The target is a CopC domain-containing protein.

Target sequence: MIKATSIRSILPAILASAMAASFVPATARAAEPVQLITREEAGLPAPDAAGSATRNLTRGPGIDTHGTLGTGVSGKPLRLAVKFMPSNGVPIDPASVRVIYRRQPALDVTARVKAFITAQGIEAPAVLVPPGKHVIEIEATDQEGRVGRSRMTLNVAPAQ

Starting binder sequence: SEEILRRAREMGVYFHTDEMTRLYFLYPAYLNAGDEARAREEFAKFRREYERYRRRKAEEERRQ

The predicted pose of the binder on its target:
């Protein structure tokens, strides 16, 4: 319901966390799930096979995705939980964190969960994902510039 | 529209062309505004622009 002239930068509605922050309190309300991936986005071609695991020879931070269940049902919120494991005690720069939906092209969906990103990880208690198999890549850089990456796969069944 | 691209660069989000980048940011803006029909239109344009890009790249590779 944004008026055509409310802000010439119509992009802040979803791309700028400021729109969400201006009305939604800093603590998320329990019943408001975030649409992490849209059905249209899930219709993009499957990811490029060249997107296999990238070896990072520098000791970047660890990214533990096991807090996120790999299965779900469309229409039912799932928890997106990622824990960062600092290397040599070097903290994560939370502004460096990227959440990438692997399709063709790959889509940067970080803005959708930015409110849930900290130096400790990502804790979005309720996200919505359409049916299908989805590869989500998490990237984080520590304060010394070392990059860590990890992928997780979500298999989401259609609603019954 | 130059402002959209500048903000995209600041966020580190860029797709293969300026048009794809602009369309990608317009899509969620219309979704959040509740204008699902317009959001779908913008995403369809984004997908078409990507397919055009891919066809160009495939043609360039065949000629190289």
């Amino acid at each position: 319901m944004i008026k055509a002239t409310s802000i010439r930068s119509i992009l802040p509605a979803i791309l700028a966390s400021a729109m969400a922050a201006s009305f939604v309190p800093a603590t998320a309300r329990a019943a408001e799930p975030v649409q992490l991936i849209t059905r249209e986005e899930a219709g993009l071609p499957a990811p490029d096979a060249a997107g296999s695991a990238t070896r990072n020879l520098t000791r970047g931070p660890g990214i533990d995705t096991h807090g996120t269940l790999g299965t779900g049902v469309s229409g039912k919120p799932l928890r997106l939980a990622v824990k960062f494991m600092p290397s040599n005690g070097v903290p994560i720069d939370p502004a460096s964190v990227r959440v990438i939906y692997r399709r063709q092209p790959a889509l940067d969906v970080t803005a959708r969960v930015k409110a849930f990103i900290t130096a400790q990880g990502i804790e979005a208690p309720a996200v919505l994902v359409p049916p299908g198999k989805h590869v989500i890549e998490i990237e984080a850089t520590d304060q010394e510039g070392r990059v860590g990456r990890s992928r997780m796969t979500l298999n989401v069944a259609p609603a019954q | 529209s130059e402002e959209i691209l500048r903000r995209a660069r600041e966020m580190g989000v860029y797709f293969h062309t300026d048009e794809m980048t602009r369309l990608y940011f317009l899509y969620p803006a219309y979704l959040n505004a509740g204008d699902e029909a317009r959001a779908r239109e913008e995403f369809a344009k984004f997908r078409r622009e990507y397919e055009r890009y891919r066809r160009r790249k495939a043609e360039e590779e065949r000629r190289q």

All structures and binding outcomes described here are computed predictions, not measurements.

## Candidate 1

What happens when A29R and A33E add charges to the binder's second helix?

Result: The pair is predicted to be severely damaging. Binder Ala29 originally rests against target Ile10, while Ala33 has no lasting contact. The mutant cannot be placed reliably on the target, and neither mutation can be blamed alone.

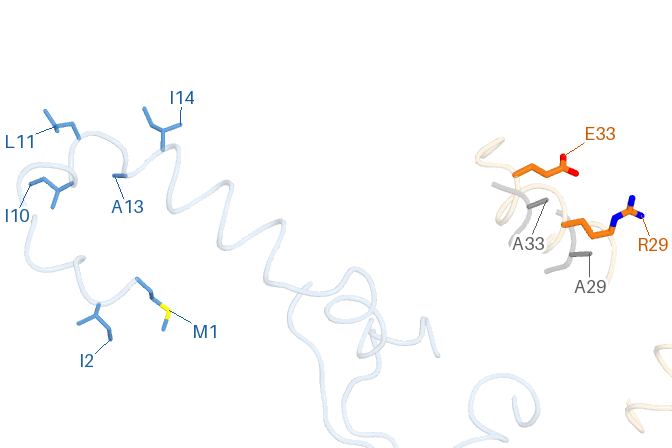
A29R and A33E, with old side chains gray, new ones orange, and target residues, including Ile10, Leu11 and Ile14, blue. The close-ups each come from a single predicted structure, whose polar contacts are dashed; the text counts only contacts that most of the models share.

## Candidate 2

Does a larger ring, Y50W, suit the third helix?

Result: Y50W is predicted to be highly damaging. Binder Tyr50 lies against target Gln104 and Pro105, whereas tryptophan yields no dependable arrangement. Its double ring may be too bulky beside this loop.

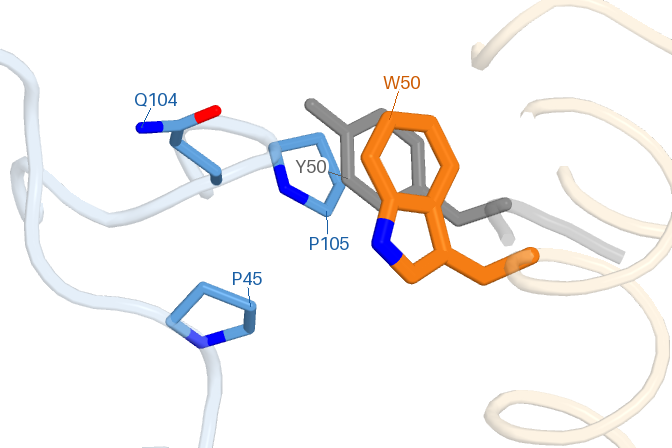
Y50W with target Pro45, Gln104 and Pro105.

## Candidate 3

How do I4Y in the first helix and F43R in the third fare together?

Result: They are predicted to be very damaging. Binder Ile4 originally touches target Leu11, and binder Phe43 meets target Glu40, Glu41 and Leu44. Although arginine might seem suited to those glutamates, no convincing complex emerges for the double mutant.

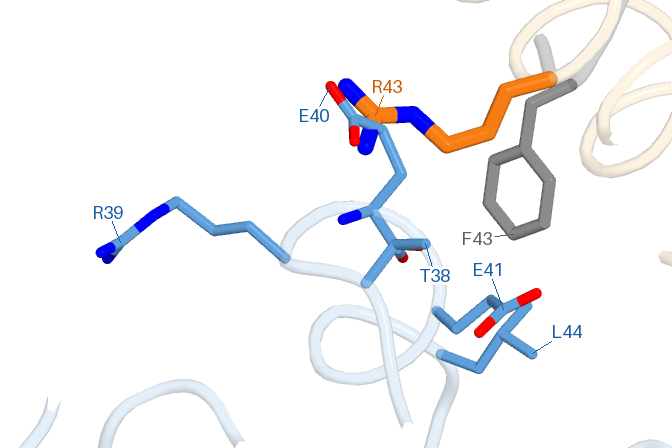
F43R overlaid on the earlier pose, with target Glu40, Glu41 and Leu44.

## Candidate 4

Can lysine replace a second-helix tyrosine through Y27K?

Result: The swap is predicted to be strongly damaging. Binder Tyr27 hydrogen-bonds to target Thr38 and lies against both it and Glu41. With lysine, the binder's placement becomes uncertain, suggesting that a flexible, charged chain cannot replace the ring and hydroxyl.

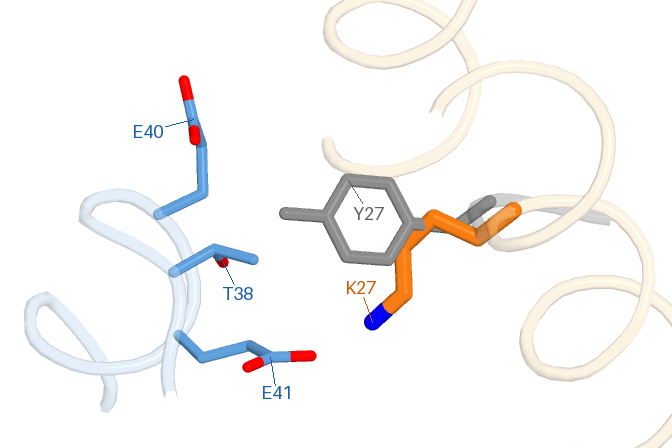
Y27K overlaid on the earlier pose, with target Thr38, Glu40 and Glu41.

## Candidate 5

What does a small polar side chain, F43N, do in the third helix?

Result: F43N is predicted to be severely damaging. The binder loses the ring that covers target Glu40, Glu41 and Leu44, and has no reliable placement. Phenylalanine probably supplies nonpolar contact with the leucine and the glutamates' carbon chains, which neither asparagine nor arginine matches.

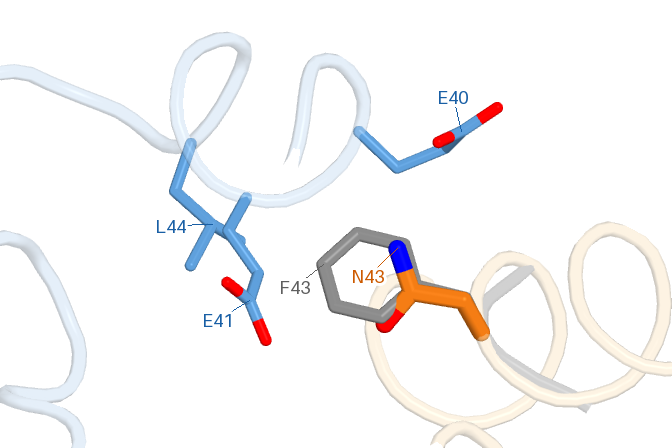
F43N overlaid on the earlier pose, with target Glu40, Glu41 and Leu44.

## Candidate 6

What follows from L31F in the second helix with Y50L in the third?

Result: Predictions rate this pair as highly damaging. Beforehand, binder Leu31 grazes target Thr38 and binder Tyr50 meets target Gln104 and Pro105. No trustworthy complex remains, and the two effects cannot be separated. The starting binder is still the working design.

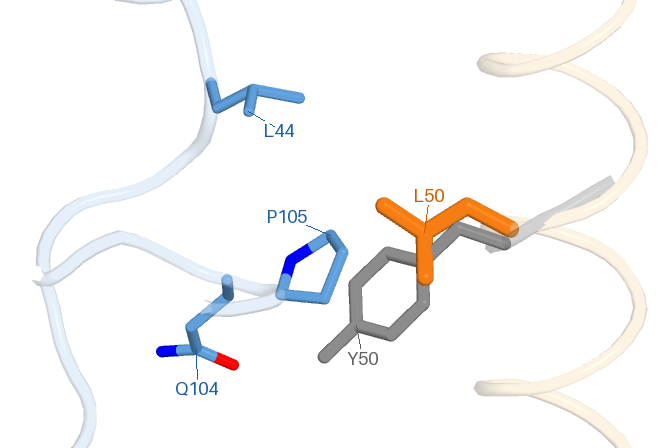
Y50L overlaid on the earlier pose, with target Leu44, Gln104 and Pro105.

## Candidate 7

How does the binder respond to P28E in the second helix and A58E in the third?

Result: The pair is predicted to be strongly advantageous, and both mutations enter the working design. Binder Pro28 has no stable partner, but Glu28 forms a salt bridge with target Arg112. Position 58 makes no lasting contact either way. As the binder shifts, its Tyr27 gains a hydrogen bond to target Glu41, and its Leu31 takes over from Tyr27 in packing against target Thr38. The salt bridge and the removal of a helix-straining proline are plausible causes, though neither mutation is tested alone.

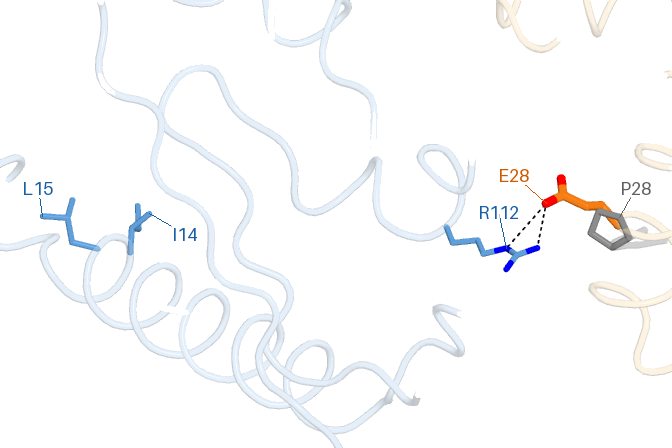
P28E with target Ile14, Leu15 and Arg112.

## Candidate 8

What if E28Q removes the charge at that second-helix position?

Result: E28Q is predicted to be tolerated, with essentially no change, and the working design keeps Glu28. A hydrogen bond replaces the salt bridge to target Arg112, and binder Tyr24 gains one to the backbone of target Asp108. A neutral polar partner for the arginine appears sufficient.

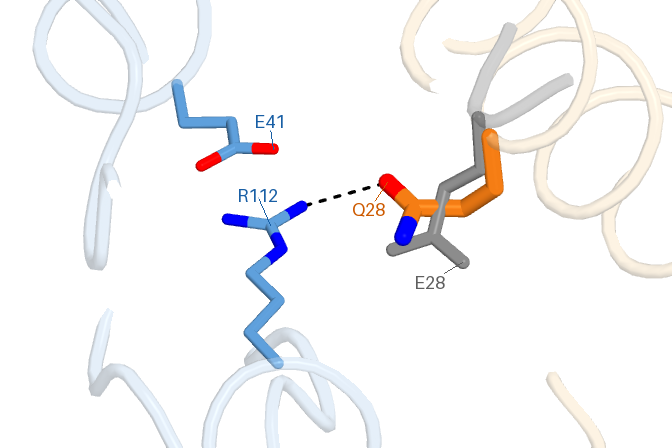
E28Q with target Glu41 and Arg112.

## Candidate 9

Does a short, branched side chain, Y24V, suit the second helix?

Result: Valine is predicted to be very damaging. Binder Tyr24 sits against target Leu107 and hydrogen-bonds to target Arg112, while Val24 keeps neither contact, presumably for lack of reach. The binder also moves, separating its Val13 from target Asp108.

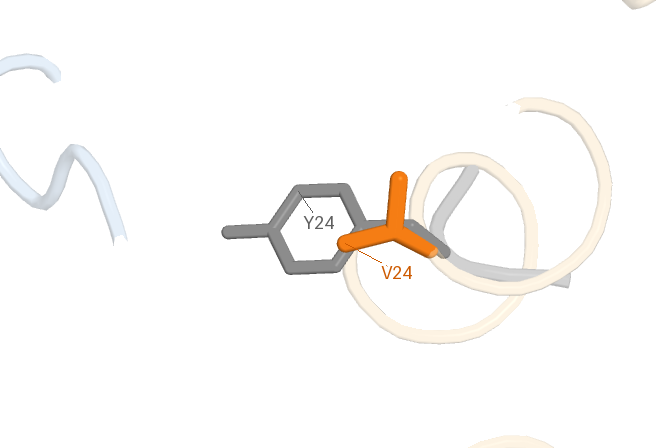
Y24V, with the old binder overlaid on the new pose.

## Candidate 10

What does A29R do alone in the second helix?

Result: It is predicted to be advantageous and joins the working design. Contacts do not explain why: neither Ala29 nor Arg29 steadily touches the target, and binder Val13 and Arg40 lose packing against target Asp108 and Glu40, respectively. The contrast with candidate 1 may reflect the absence of A33E or the changed pose.

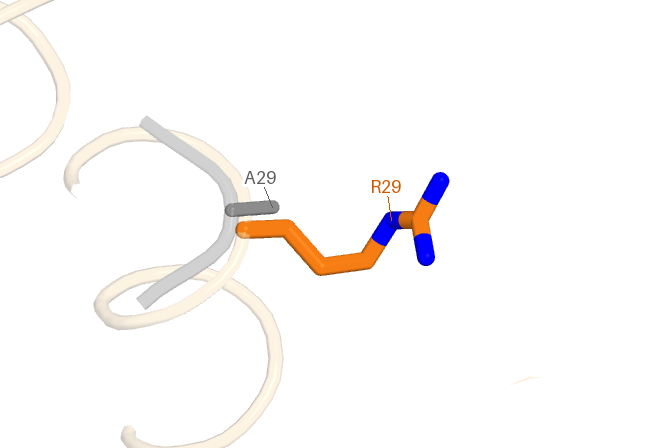
A29R in close-up.

## Candidate 11

Can Y27S, which keeps a hydroxyl without the ring, serve in the second helix?

Result: The mutation is predicted to be severely damaging. Binder Tyr27 now hydrogen-bonds to target Thr38 and Glu41 and leans on the latter, whereas serine leaves the complex unresolved. Together with Y27K, this suggests that the site needs tyrosine's ring and the reach it gives the hydroxyl.

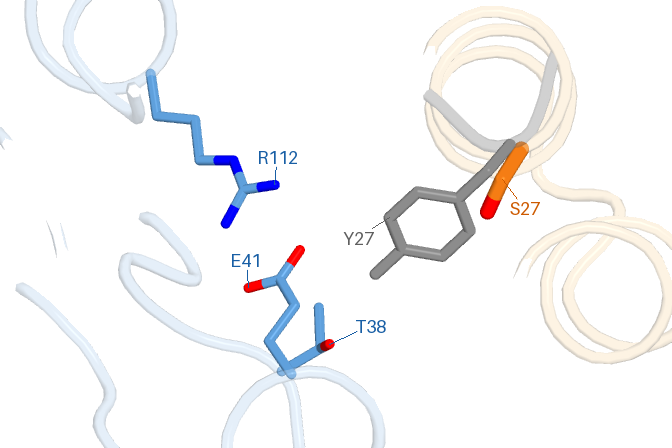
Y27S overlaid on the earlier pose, with target Thr38, Glu41 and Arg112.

## Candidate 12

What comes of adding a ring to the second helix with M20F?

Result: A strongly damaging effect is predicted. Binder Met20 only brushes target Pro105, and Phe20 has no persistent contact. The binder repositions, bringing its Met11 onto target Ile100 and its Phe15 off target Leu107. A rigid ring may fit less easily here than flexible methionine.

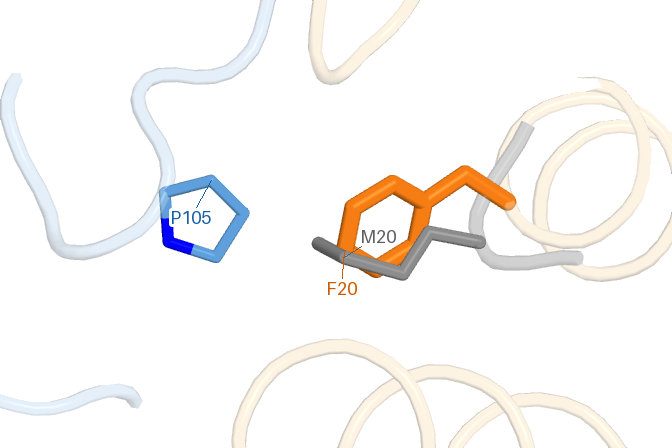
M20F with target Pro105.

## Candidate 13

How does removing a third-helix hydroxyl through Y50F play out?

Result: Y50F is predicted to be tolerated but brings no gain, so Tyr50 stays. Despite a shift in pose, binder Phe50 still meets target Gln104 and Pro105. Given the earlier tryptophan and leucine candidates, a single aromatic ring seems to matter more than the hydroxyl.

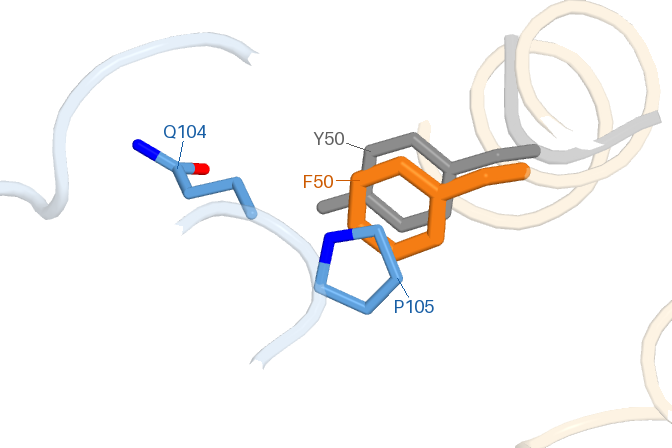
Y50F with target Gln104 and Pro105.

## Candidate 14

What about the neighbouring third-helix mutations F46Y and R47I?

Result: Together they are predicted to be highly damaging. Binder Phe46 rests on target Pro105 and Leu107, while binder Arg47 touches target Leu44 and hydrogen-bonds to the backbone of target Gly43. The mutant finds no dependable position. A hydroxyl in a nonpolar patch, the lost arginine, or both could be responsible.

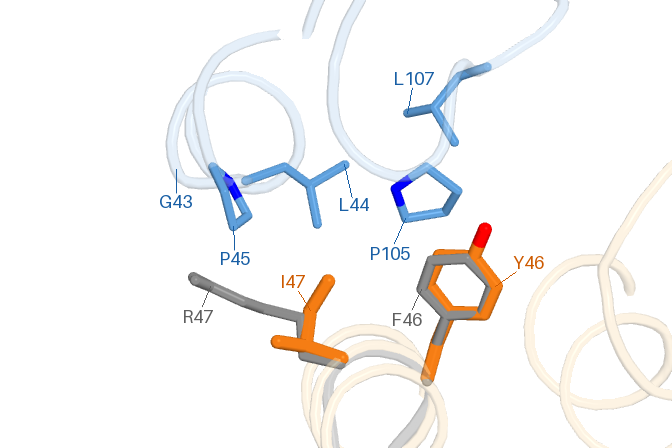
F46Y and R47I overlaid on the earlier pose, with target Gly43, Leu44, Pro105 and Leu107.

## Candidate 15

What happens when F15E puts a charge in the loop after the first helix?

Result: F15E is predicted to be advantageous and is carried into the working design. Binder Phe15 contacts target Pro105 and Leu107, whereas Glu15 merely skims Pro105. Elsewhere, binder Arg9 gains a salt bridge to target Glu139 and binder Tyr14 settles against target Ile100 and Ala106, although binder Arg47 loses its hydrogen bond to target Gly43. The benefit probably comes indirectly, through these first-helix contacts.

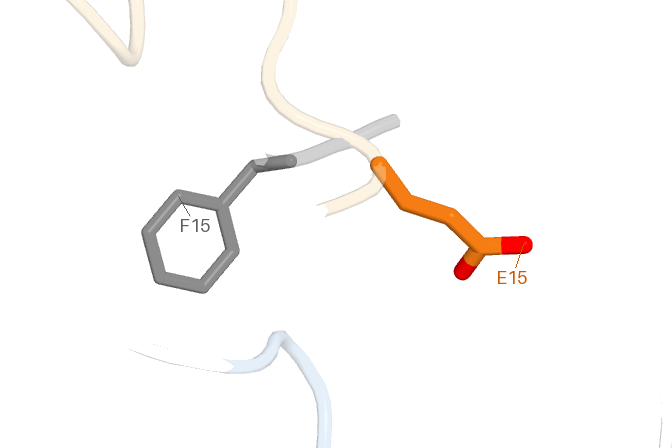
F15E, with the old binder overlaid on the new pose.

## Candidate 16

How do Y24M in the second helix and R40N in the third perform?

Result: The combination is predicted to be damaging. Binder Met24 still touches target Leu107 but lacks tyrosine's hydrogen bonds to target Arg112 and the Asp108 backbone. Binder Asn40 touches target Glu40 without arginine's salt bridge. Binder Tyr14 also loses some packing, and binder Glu28 approaches the like-charged target Glu41. Lost polar contacts at either mutated position may contribute.

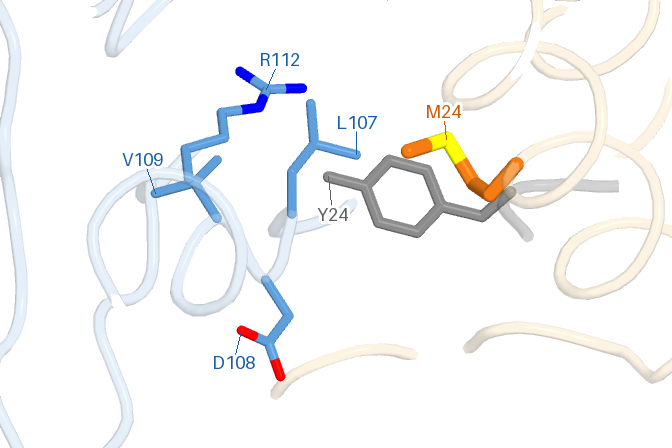
Y24M with target Leu107, Asp108, Val109 and Arg112.

## Candidate 17

Does the smaller side chain of Y14N suit the first helix?

Result: Asparagine is predicted to be damaging here. Binder Tyr14 lies across target Ile100, Ala106, Leu107 and Asp108, hydrogen-bonding to the last. Asn14, apparently too small to span this surface, holds none of these contacts. The salt bridge from binder Arg9 to target Glu139 also disappears.

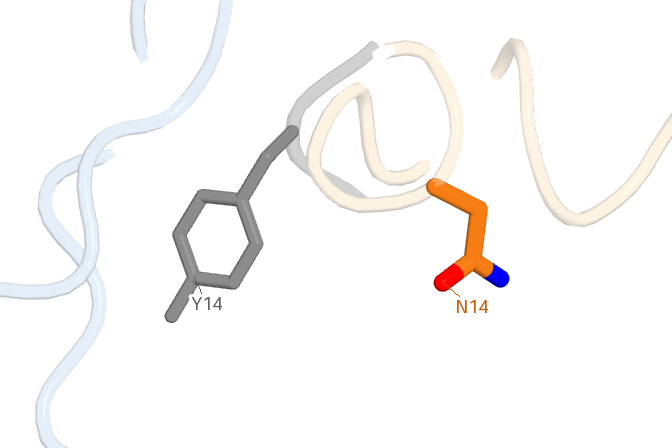
Y14N, with the old binder overlaid on the new pose.

## Candidate 18

What is the effect of H16I in the loop with L31Y in the second helix?

Result: The pair is predicted to be severely damaging. Binder His16 touches target Pro105 and hydrogen-bonds to the backbone of target Ala106, while Ile16 does neither. Binder Tyr31 retains leucine's contact with target Thr38. The pose changes, and although hydrogen bonds form elsewhere, binder Arg9 loses its salt bridge and binder Tyr14 loses some contacts. Either mutation could drive this rearrangement.

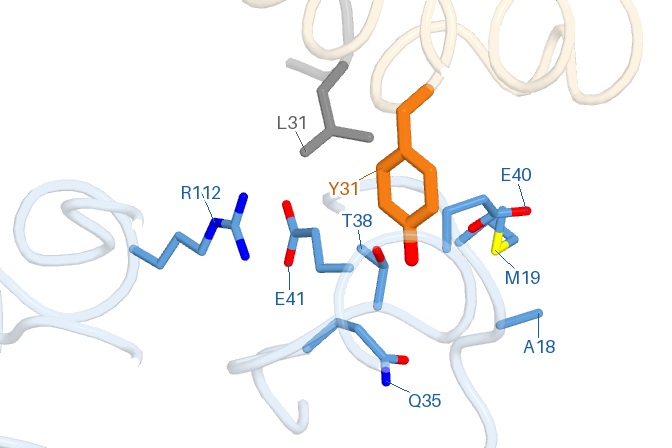
L31Y with target Gln35, Thr38, Glu41 and Arg112.

## Candidate 19

What do M20W in the second helix and R40H in the third bring?

Result: Their joint effect is predicted to be damaging. Binder Trp20 keeps methionine's contact with target Pro105, and binder His40 meets target Glu40 with a hydrogen bond instead of a salt bridge. The binder shifts: its Arg7 pairs with target Asp108, but its Arg9 and Tyr14 lose contacts, and its Arg6 and Glu10 approach like charges on target Arg98 and Glu139. That repulsion may contribute.

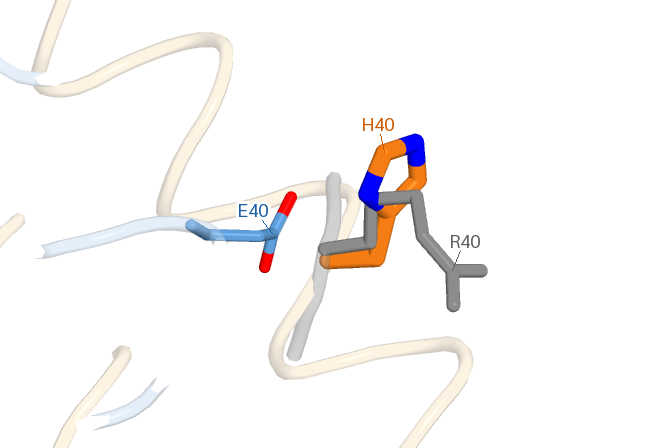
R40H with target Glu40, the old binder overlaid on the new pose.

## What does this target want from a binder?

The best design carries F15E, P28E, A29R and A58E. This combination is predicted to be strongly advantageous over the start, with a confidently modelled interface.

Final sequence: SEEILRRAREMGVYEHTDEMTRLYFLYERYLNAGDEARAREEFAKFRREYERYRRRKEEEERRQ

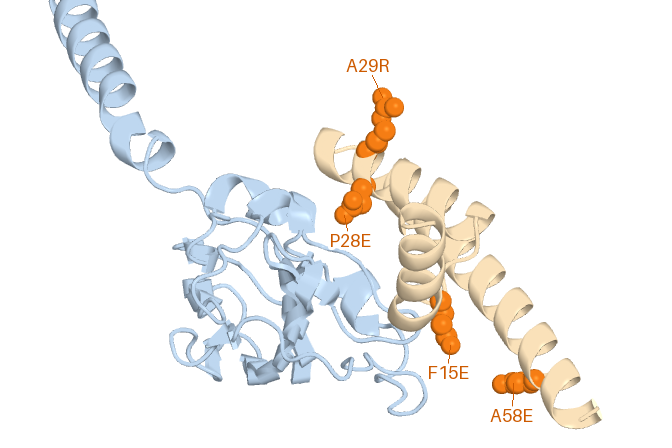
The final complex, with the target pale blue, the binder pale orange and the mutated side chains as orange spheres.

The predictions favor an aromatic binder face spanning two target patches. Along the target loop from Gln104 to Asp108, binder Tyr14, His16 and Tyr24 combine ring packing with hydrogen bonds. Binder Met20 and Phe46 add nonpolar contact, and position 50 accepts tyrosine or phenylalanine. Against the target stretch from Thr38 to Leu44, the favored binder residues are hydrogen-bonding Tyr27 and nonpolar Phe43, supported by Leu31 and Arg47.

Around these patches, the predictions favor complementary polar partners: binder Glu28 or Gln28 for target Arg112, binder Arg40 for target Glu40, and binder Arg9 for target Glu139. Binder Glu15 and Arg29 are favored despite little or no direct contact.

The predictions disfavor removing the rings at binder positions 14, 24, 27 and 43, enlarging the ring at 50, or adding one at 20. Evidence for keeping positions 16, 31, 40, 46 and 47 unchanged is less certain, because it comes only from paired mutations.